Researcher: The target is a PPC domain-containing protein: MDYKRMKDILVIRVDRGEELIRNIEEVCKKENVQSGIIFGLGAVSKCIMGVFHVEEQKYYKNEMEGVFEITNLTGNVSRKDGEVYLHLHITLGDEKGNAFGGHCNEAWISATSEIFIITSEEVLDREFNSKVGLNTLKFS

The starting antibody Fv, with heavy (HC) and light (LC) chains each numbered sequentially, is: VH: QVQLVQSGAEVKKPGASVKVSCKAFGYRSRLHDIHWVRQAPGQGLEWVGWINPDEGITRYAQKFQGRVTMTRDTSISTAYMELSRLRSDDTAVYYCARDNTFPNDLDKDYWGQGTMVTVSS VL: DIQMTQSPSSVSASVGDRVTIACQASQSVKNFLNWYQQRPGKAPQLLIYKASNLVSGVPSRFSGSGSGTDFTLTINSLQPEDFATYYCQQRRGGFYTFGGGTKLEIK

The predicted pose of the binder on its target:
Amino acid sequence: MDYKRMKDILVIRVDRGEELIRNIEEVCKKENVQSGIIFGLGAVSKCIMGVFHVEEQKYYKNEMEGVFEITNLTGNVSRKDGEVYLHLHITLGDEKGNAFGGHCNEAWISATSEIFIITSEEVLDREFNSKVGLNTLKFS
Amino acid sequence: QVQLVQSGAEVKKPGASVKVSCKAFGYRSRLHDIHWVRQAPGQGLEWVGWINPDEGITRYAQKFQGRVTMTRDTSISTAYMELSRLRSDDTAVYYCARDNTFPNDLDKDYWGQGTMVTVSS
Amino acid sequence: DIQMTQSPSSVSASVGDRVTIACQASQSVKNFLNWYQQRPGKAPQLLIYKASNLVSGVPSRFSGSGSGTDFTLTINSLQPEDFATYYCQQRRGGFYTFGGGTKLEIK
């Protein structure tokens, strides 16, 4: 993995064999990102994604293995209890043009991935919302 | 070869606390919720709560609210249940169990061996 | 909390019999209901999830049915290994509740 800061923008290249979420988190910690918008693309060979069922307050997960394009990676970085908190959703495309998506737990890069983070110095917090069972954005 | 290994039996006095550990082997522990279930001698199963090890989100049965705390240390793949202000009716075997999170992978669930907690004066 | 009432509390049956165990919720749990088997001295094992889905490796003589408030576990052609205690468990809303259990004894 390598990255470059361009003023308020971080540009990250995640390399073959590396895990997407951990590398984005590492850059956000190293650069002390308080808040930001994340988007990207790439290729993966393995992904764990989930869908949250509010009535059970539980994620159901799928493990995807194969040859996939990351056609969309979208999310944000914020803080929870002073720690970097990533919230990322991913959409994968296969060779037949099928799309598979969800909350991204883990993604293993098979070629390259290009990630842009538009950062802000403003702190954006999260708090647990017991009505839905998730850590939601907090506006104070 | 998924395995949950619990800490050993404990004998406690009323008013004390107990902390039971549950170490996970053979799977990615942060990907699966851990449930805690107890069974008093000769009685049925009672759900205590669950923890999501990745985010640390917890849910506790109403009966245990204010007395139970569930935590985890993902670096050693271990979940914990602490029960405070123990009473004699807290005497039970305490189990940890890995939840079935992957509906397309219909493997059987996995339970720890159980930890006997005895509360007596 | 949602209360789960399980009946009967015990049943005696012979190998080859058909046994039916009922579970009733105090309010709708939709299909968020599991069935567990516990053999004496052992931890429980999941048999059925979401009311009617058999876990991989569970014999086809086990079946689950129902939705809402009323649920049934059926064991067709009882085998010696089926003599155990059976529990339902609701999972709606992130708070789980076990039924009181049904002990299945050989007669």

Modeller: Every structure and effect discussed here is predicted, with no binding measurements involved.

Researcher: HC I57 rests against target F128. Does HC I57→T leave the target bound more firmly?

Modeller: No, about as firmly in the prediction, so the start remains the parent sequence. The smaller threonine still reaches F128, which may explain the tolerance.

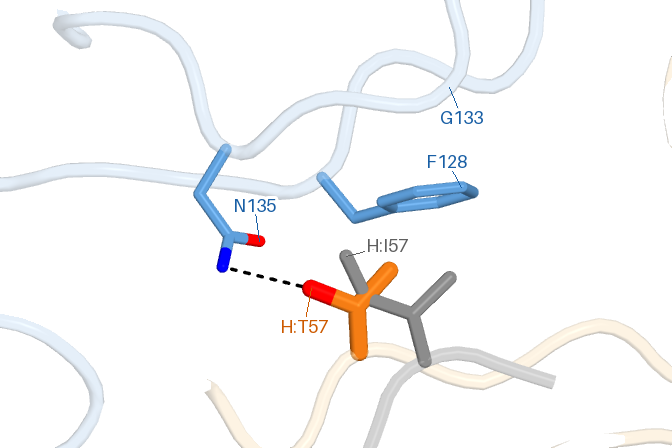
HC I57→T beside target F128 and N135, with the old side chain gray, the new one orange and target residues blue. Here and below, any dashes link polar atoms that lie close in one sampled model; only those that persist from model to model count as bonds in the text.

Researcher: HC P103 lies against target Y60. How would you categorise HC P103→V?

Modeller: Strongly affinity-enhancing, as modelled, and it enters the parent sequence. Valine keeps that contact and adds a backbone-to-backbone hydrogen bond with target K61. The likely reason is that valine, unlike proline, has an amide hydrogen to offer this target strand.

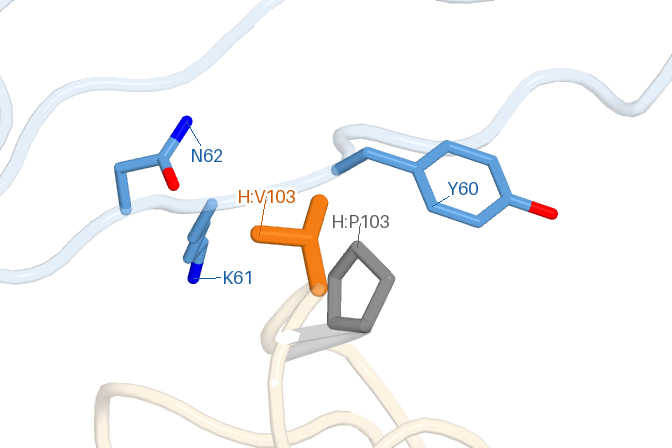
HC P103→V with target Y60, K61 and N62.

Researcher: LC G93 pairs with the backbone of target E55. Will LC G93→N let the binder engage more strongly?

Modeller: No, predicted strength is similar, so glycine stays. Asparagine makes the same bond, which needs no side chain.

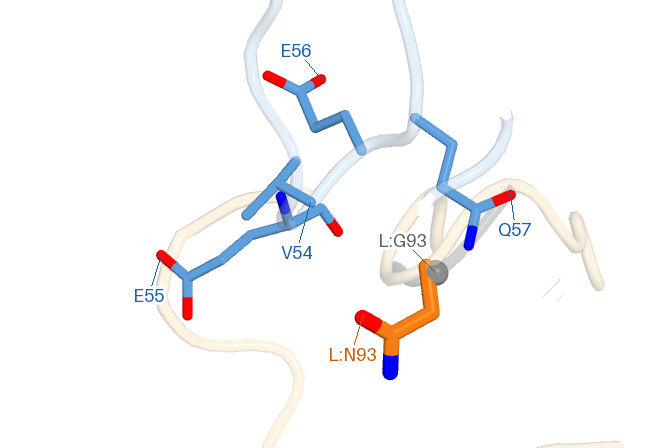
LC G93→N with target E55, E56 and Q57.

Researcher: HC R59 hydrogen-bonds to target Q57 and leans on F128. How does HC R59→H compare with the parent sequence?

Modeller: It is expected to bind much the same, and is not kept. Histidine leaves F128 but still bonds to Q57 and now lies against it, perhaps compensating.

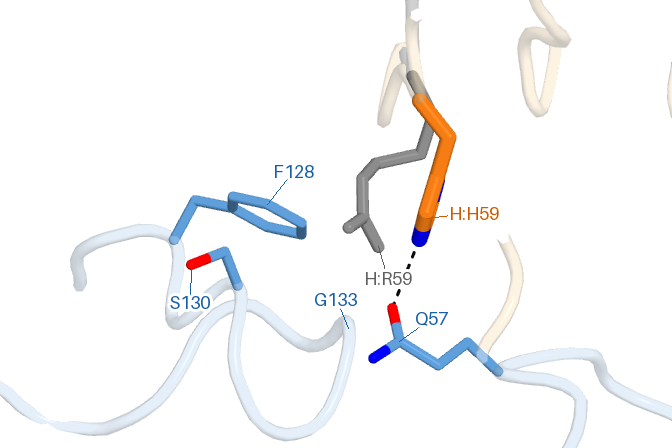
HC R59→H with target Q57, F128 and S130.

Researcher: LC F32 covers target E55 and E56. What would you anticipate from HC R59→Q + LC F32→D?

Modeller: A decline in predicted binding, so neither is kept. Glutamine holds target Q57 but loses F128, while aspartate puts negative charge beside target E56. Trading an aromatic ring for an acid is the likelier cost, though the pair doesn't isolate it.

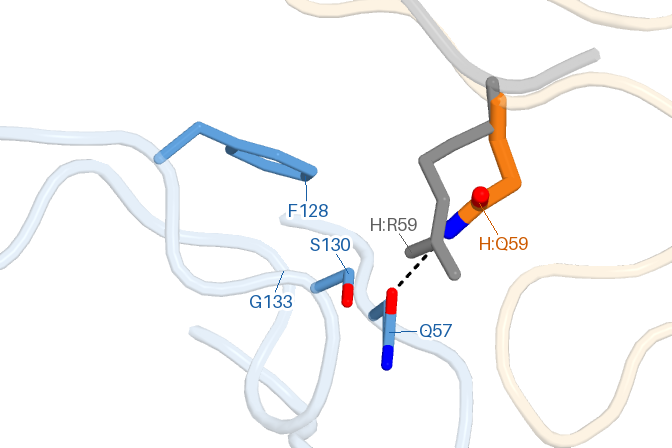
HC R59→Q with target Q57 and F128.

Researcher: HC F102 nestles against target I48, K61 and E63. Does HC F102→A make the binder stick better?

Modeller: No, computed binding stays roughly where it is, and phenylalanine remains. Alanine only grazes target K61, and HC L31 and HC N100 lose their backbone bonds. A new salt bridge from HC D33 to target K58 may offset this.

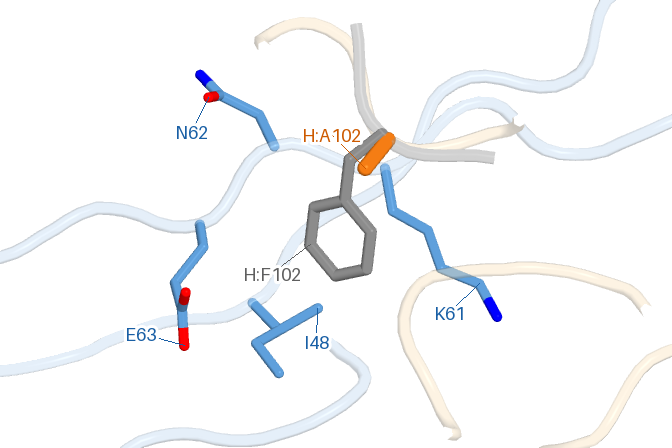
HC F102→A with target I48, K61 and E63.

Researcher: HC R30 forms a salt bridge with target E106, while HC R59 meets target Q57 and F128. Does HC R30→T + HC R59→K give a firmer hold?

Modeller: No, the modelled hold is about as firm, and the parent sequence stands. Threonine loses the bridge, and lysine keeps only the Q57 bond, suggesting neither arginine is essential.

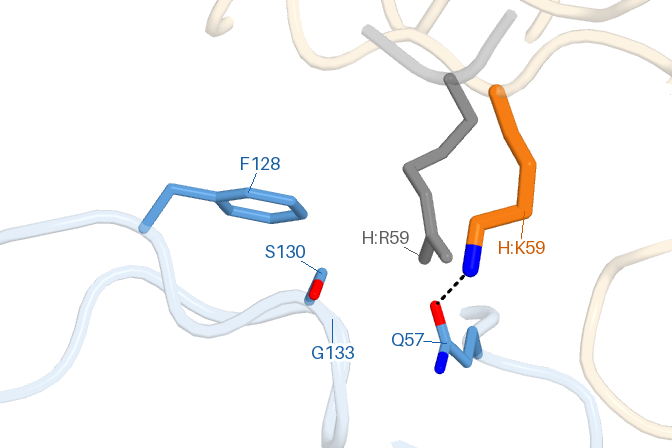
HC R59→K with target Q57 and F128.

Researcher: Neither HC S29 nor HC N52 touches the target consistently. How would you classify HC S29→F + HC N52→K?

Modeller: Affinity-enhancing in the prediction, and both carry forward. The longer lysine reaches the backbone of target Q57 with a hydrogen bond. Phenylalanine makes no lasting contact but might support its own loop, so either could contribute.

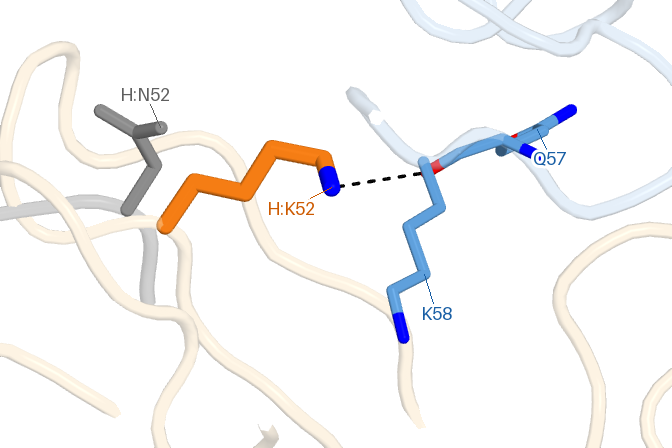
HC N52→K with target Q57 and K58.

Researcher: HC T101 lies against target K61 and pairs with its backbone. Will HC T101→Y strengthen engagement?

Modeller: No, predicted engagement is weaker, so threonine stays. Tyrosine preserves the backbone bond, but its side chain sits against target K58 instead. The rigid ring may fit poorly along this strand.

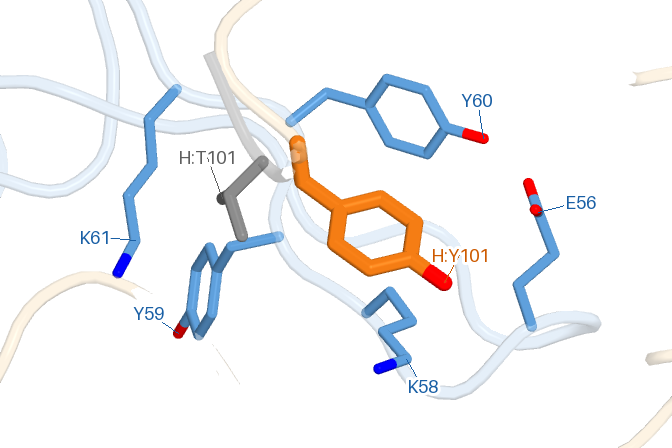
HC T101→Y with target K58, Y59 and K61.

Researcher: HC R59 now contacts target Q57, F128 and S130. How does HC R59→N + HC T101→M compare with the parent sequence?

Modeller: Computed binding is much the same, and neither is adopted. Asparagine only brushes Q57. Methionine keeps the backbone bond while settling against target K58 and Y59, so a flexible chain may fit where a ring struggles.

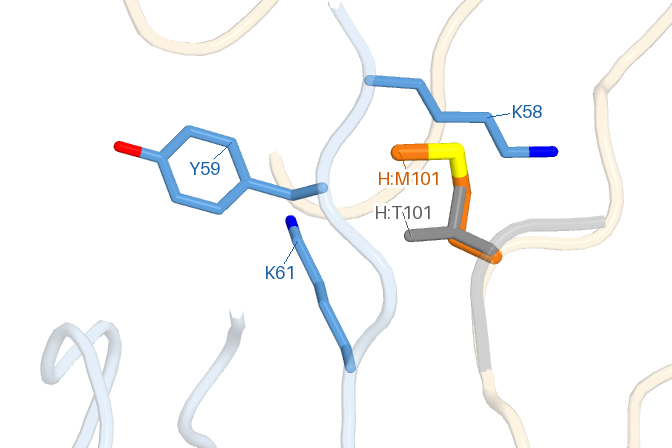
HC T101→M with target K58, Y59 and K61.

Researcher: HC R28 forms a salt bridge with target E106, and the HC L31 backbone bonds to target K61. What would you expect from HC R28→K + HC L31→T?

Modeller: A decline in modelled binding, so both are dropped. Both interactions survive, but lysine sits near the positive target K46. So does the arginine in the starting design, and the contacts don't clearly explain the loss.

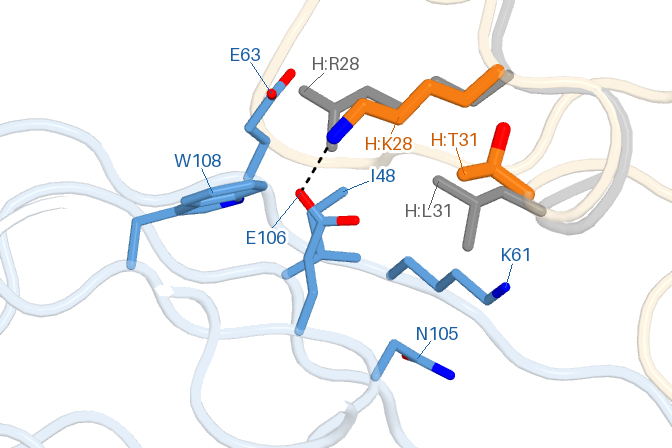
HC R28→K + HC L31→T with target I48, K61 and E106.

Researcher: HC F102 touches target I48, K61, N62 and E63, and LC K50 rests on target Y60. Does HC F102→Y + LC K50→V improve binding?

Modeller: No, predicted binding is far worse, and the parent sequence stands. Tyrosine leaves that patch for Y60, while valine has no stable contact. The added hydroxyl may suit the patch poorly, but losing the lysine could matter too.

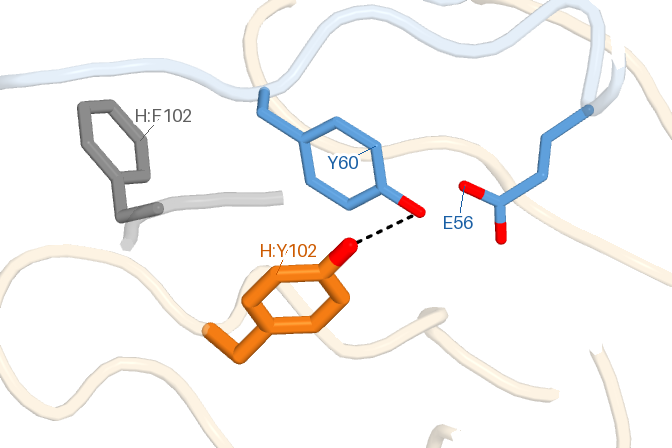
HC F102→Y with target E56 and Y60, the old binder overlaid on the new pose.

Researcher: HC D54 skims target N105, and LC F32 covers target E55 and E56. Is the target held more firmly with HC D54→S + LC F32→Y?

Modeller: No, about as firmly by prediction, so neither is kept. Serine loses the faint contact, tyrosine covers both glutamates, and LC R91 gains a salt bridge to target E56. Either aromatic ring seems to serve.

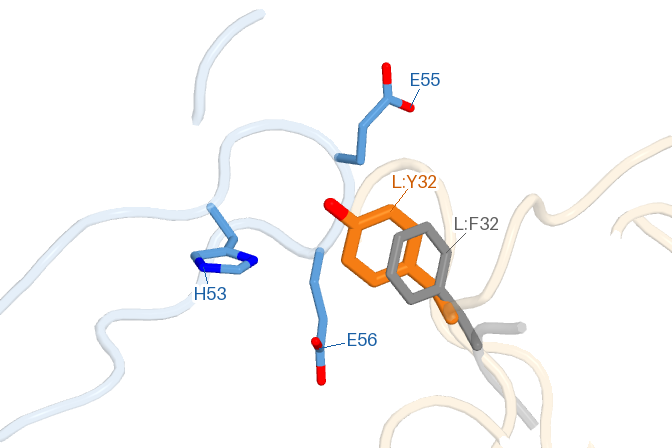
LC F32→Y with target H53, E55 and E56.

Researcher: The HC N100 backbone bonds to target K58, while LC Y96 has no regular target partner. How would you categorise HC N100→S + LC Y96→N?

Modeller: Affinity-enhancing, as computed, and both join the parent sequence. Serine keeps the backbone bond and adds one from its hydroxyl to K58, and LC K50 gains a hydrogen bond to target Y60. These plausibly help, though LC N96, still without a stable contact, could act indirectly.

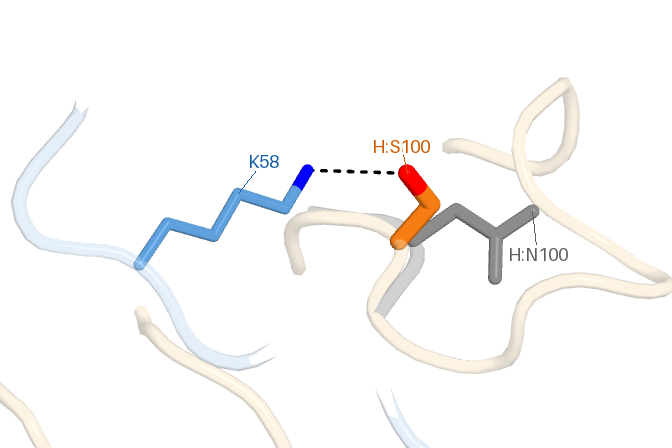
HC N100→S with target K58.

Researcher: HC L31 now also rests on target I48 and N105, and LC F32 still covers the glutamates. Will HC L31→Q + LC F32→R engage more strongly?

Modeller: No, less strongly in the model, so both are dropped. Glutamine bonds to target K61 and E106, and arginine to target H53 and E56. However, HC R30 loses its salt bridge, and HC S100 and HC T101 lose side-chain hydrogen bonds. The new polar contacts may not repay these losses and the cost of shedding water.

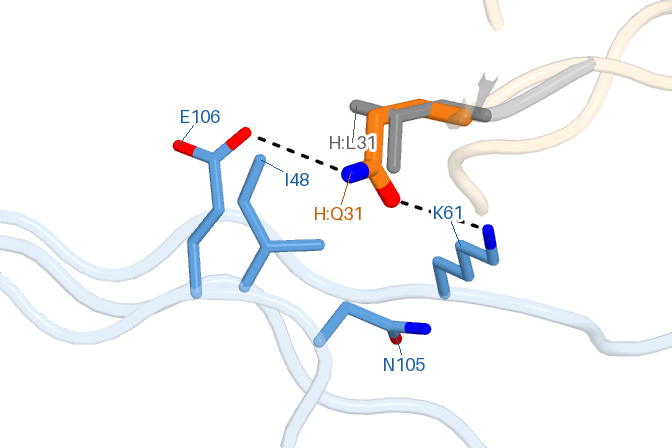
HC L31→Q with target I48, K61 and E106.

Researcher: With HC L31 on that same patch and HC S100 bonded to target K58, how does HC L31→K + HC S100→G compare?

Modeller: It is predicted to bind far more weakly than the parent sequence, which stays. The backbone bonds persist, but leucine's packing, serine's hydroxyl bond and the HC R30 salt bridge disappear. Positive charge near target K61 and a floppier loop could both hurt.

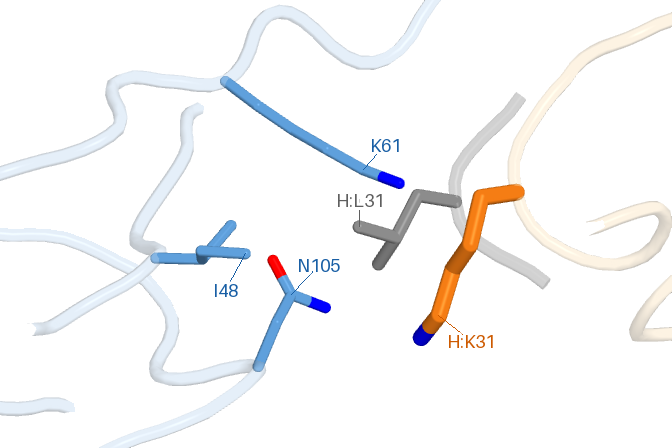
HC L31→K with target I48, K61 and N105.

Researcher: HC R30 engages target N105 and E106, and HC D99 forms a salt bridge with target K58. What would you anticipate from HC R30→V + HC D99→E?

Modeller: Essentially no change in predicted binding, so neither is adopted. Valine loses touch with the target, while glutamate keeps the bridge and lies along K58, possibly offsetting that and nearby losses.

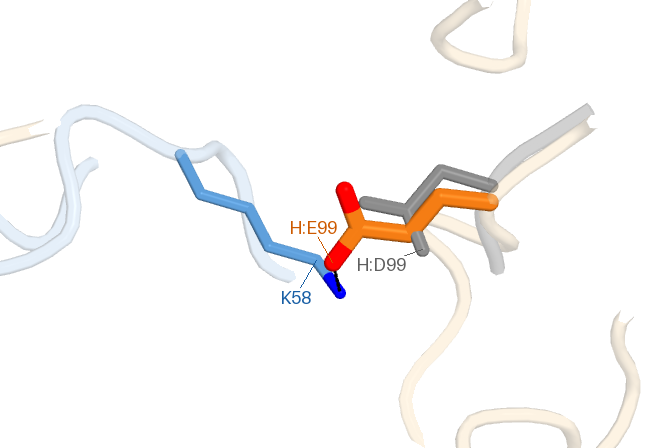
HC D99→E with target K58.

Researcher: Which variant ranks highest overall?

Modeller: The one carrying HC S29→F + HC N52→K + HC N100→S + HC P103→V + LC Y96→N. It is predicted to bind far better than the start, with a confidently modelled interface: VH: QVQLVQSGAEVKKPGASVKVSCKAFGYRFRLHDIHWVRQAPGQGLEWVGWIKPDEGITRYAQKFQGRVTMTRDTSISTAYMELSRLRSDDTAVYYCARDSTFVNDLDKDYWGQGTMVTVSS VL: DIQMTQSPSSVSASVGDRVTIACQASQSVKNFLNWYQQRPGKAPQLLIYKASNLVSGVPSRFSGSGSGTDFTLTINSLQPEDFATYYCQQRRGGFNTFGGGTKLEIK

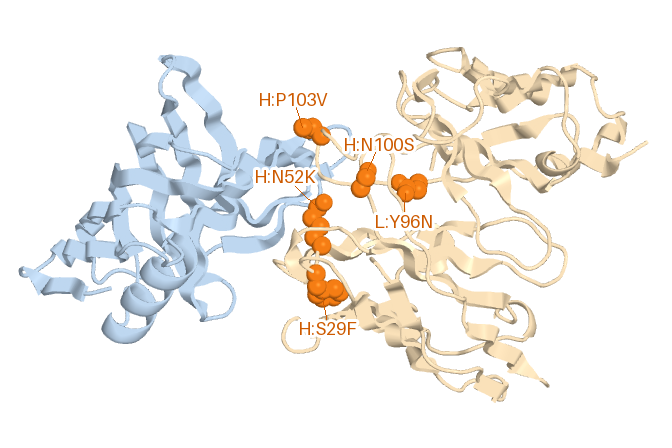
The final complex, with the target pale blue, the binder pale orange and side chains differing from the start as orange spheres.

Researcher: What does this target want from a binder?

Modeller: The predictions favor an HC CDR3 that hydrogen-bonds along the target strand from K58 to K61. The clearest preference is valine over proline at HC 103, apparently freeing the backbone to pair. Target K58 suits an acid at HC 99 and serine at HC 100, while lysine at HC 52 reaches target Q57, although the serine and lysine each arrive with another replacement.

Paired replacements also point to leucine at HC 31, against target I48, and an aromatic ring at LC 32, over target E55 and E56. HC 30, HC 57, HC 59 and LC 93 appear tolerant. The predictions argue against tyrosine at HC 101 and against combining HC F102→Y with LC K50→V. Less certainly, they disfavor polar side chains at HC 31 and either charge at LC 32, even when these add hydrogen bonds or salt bridges.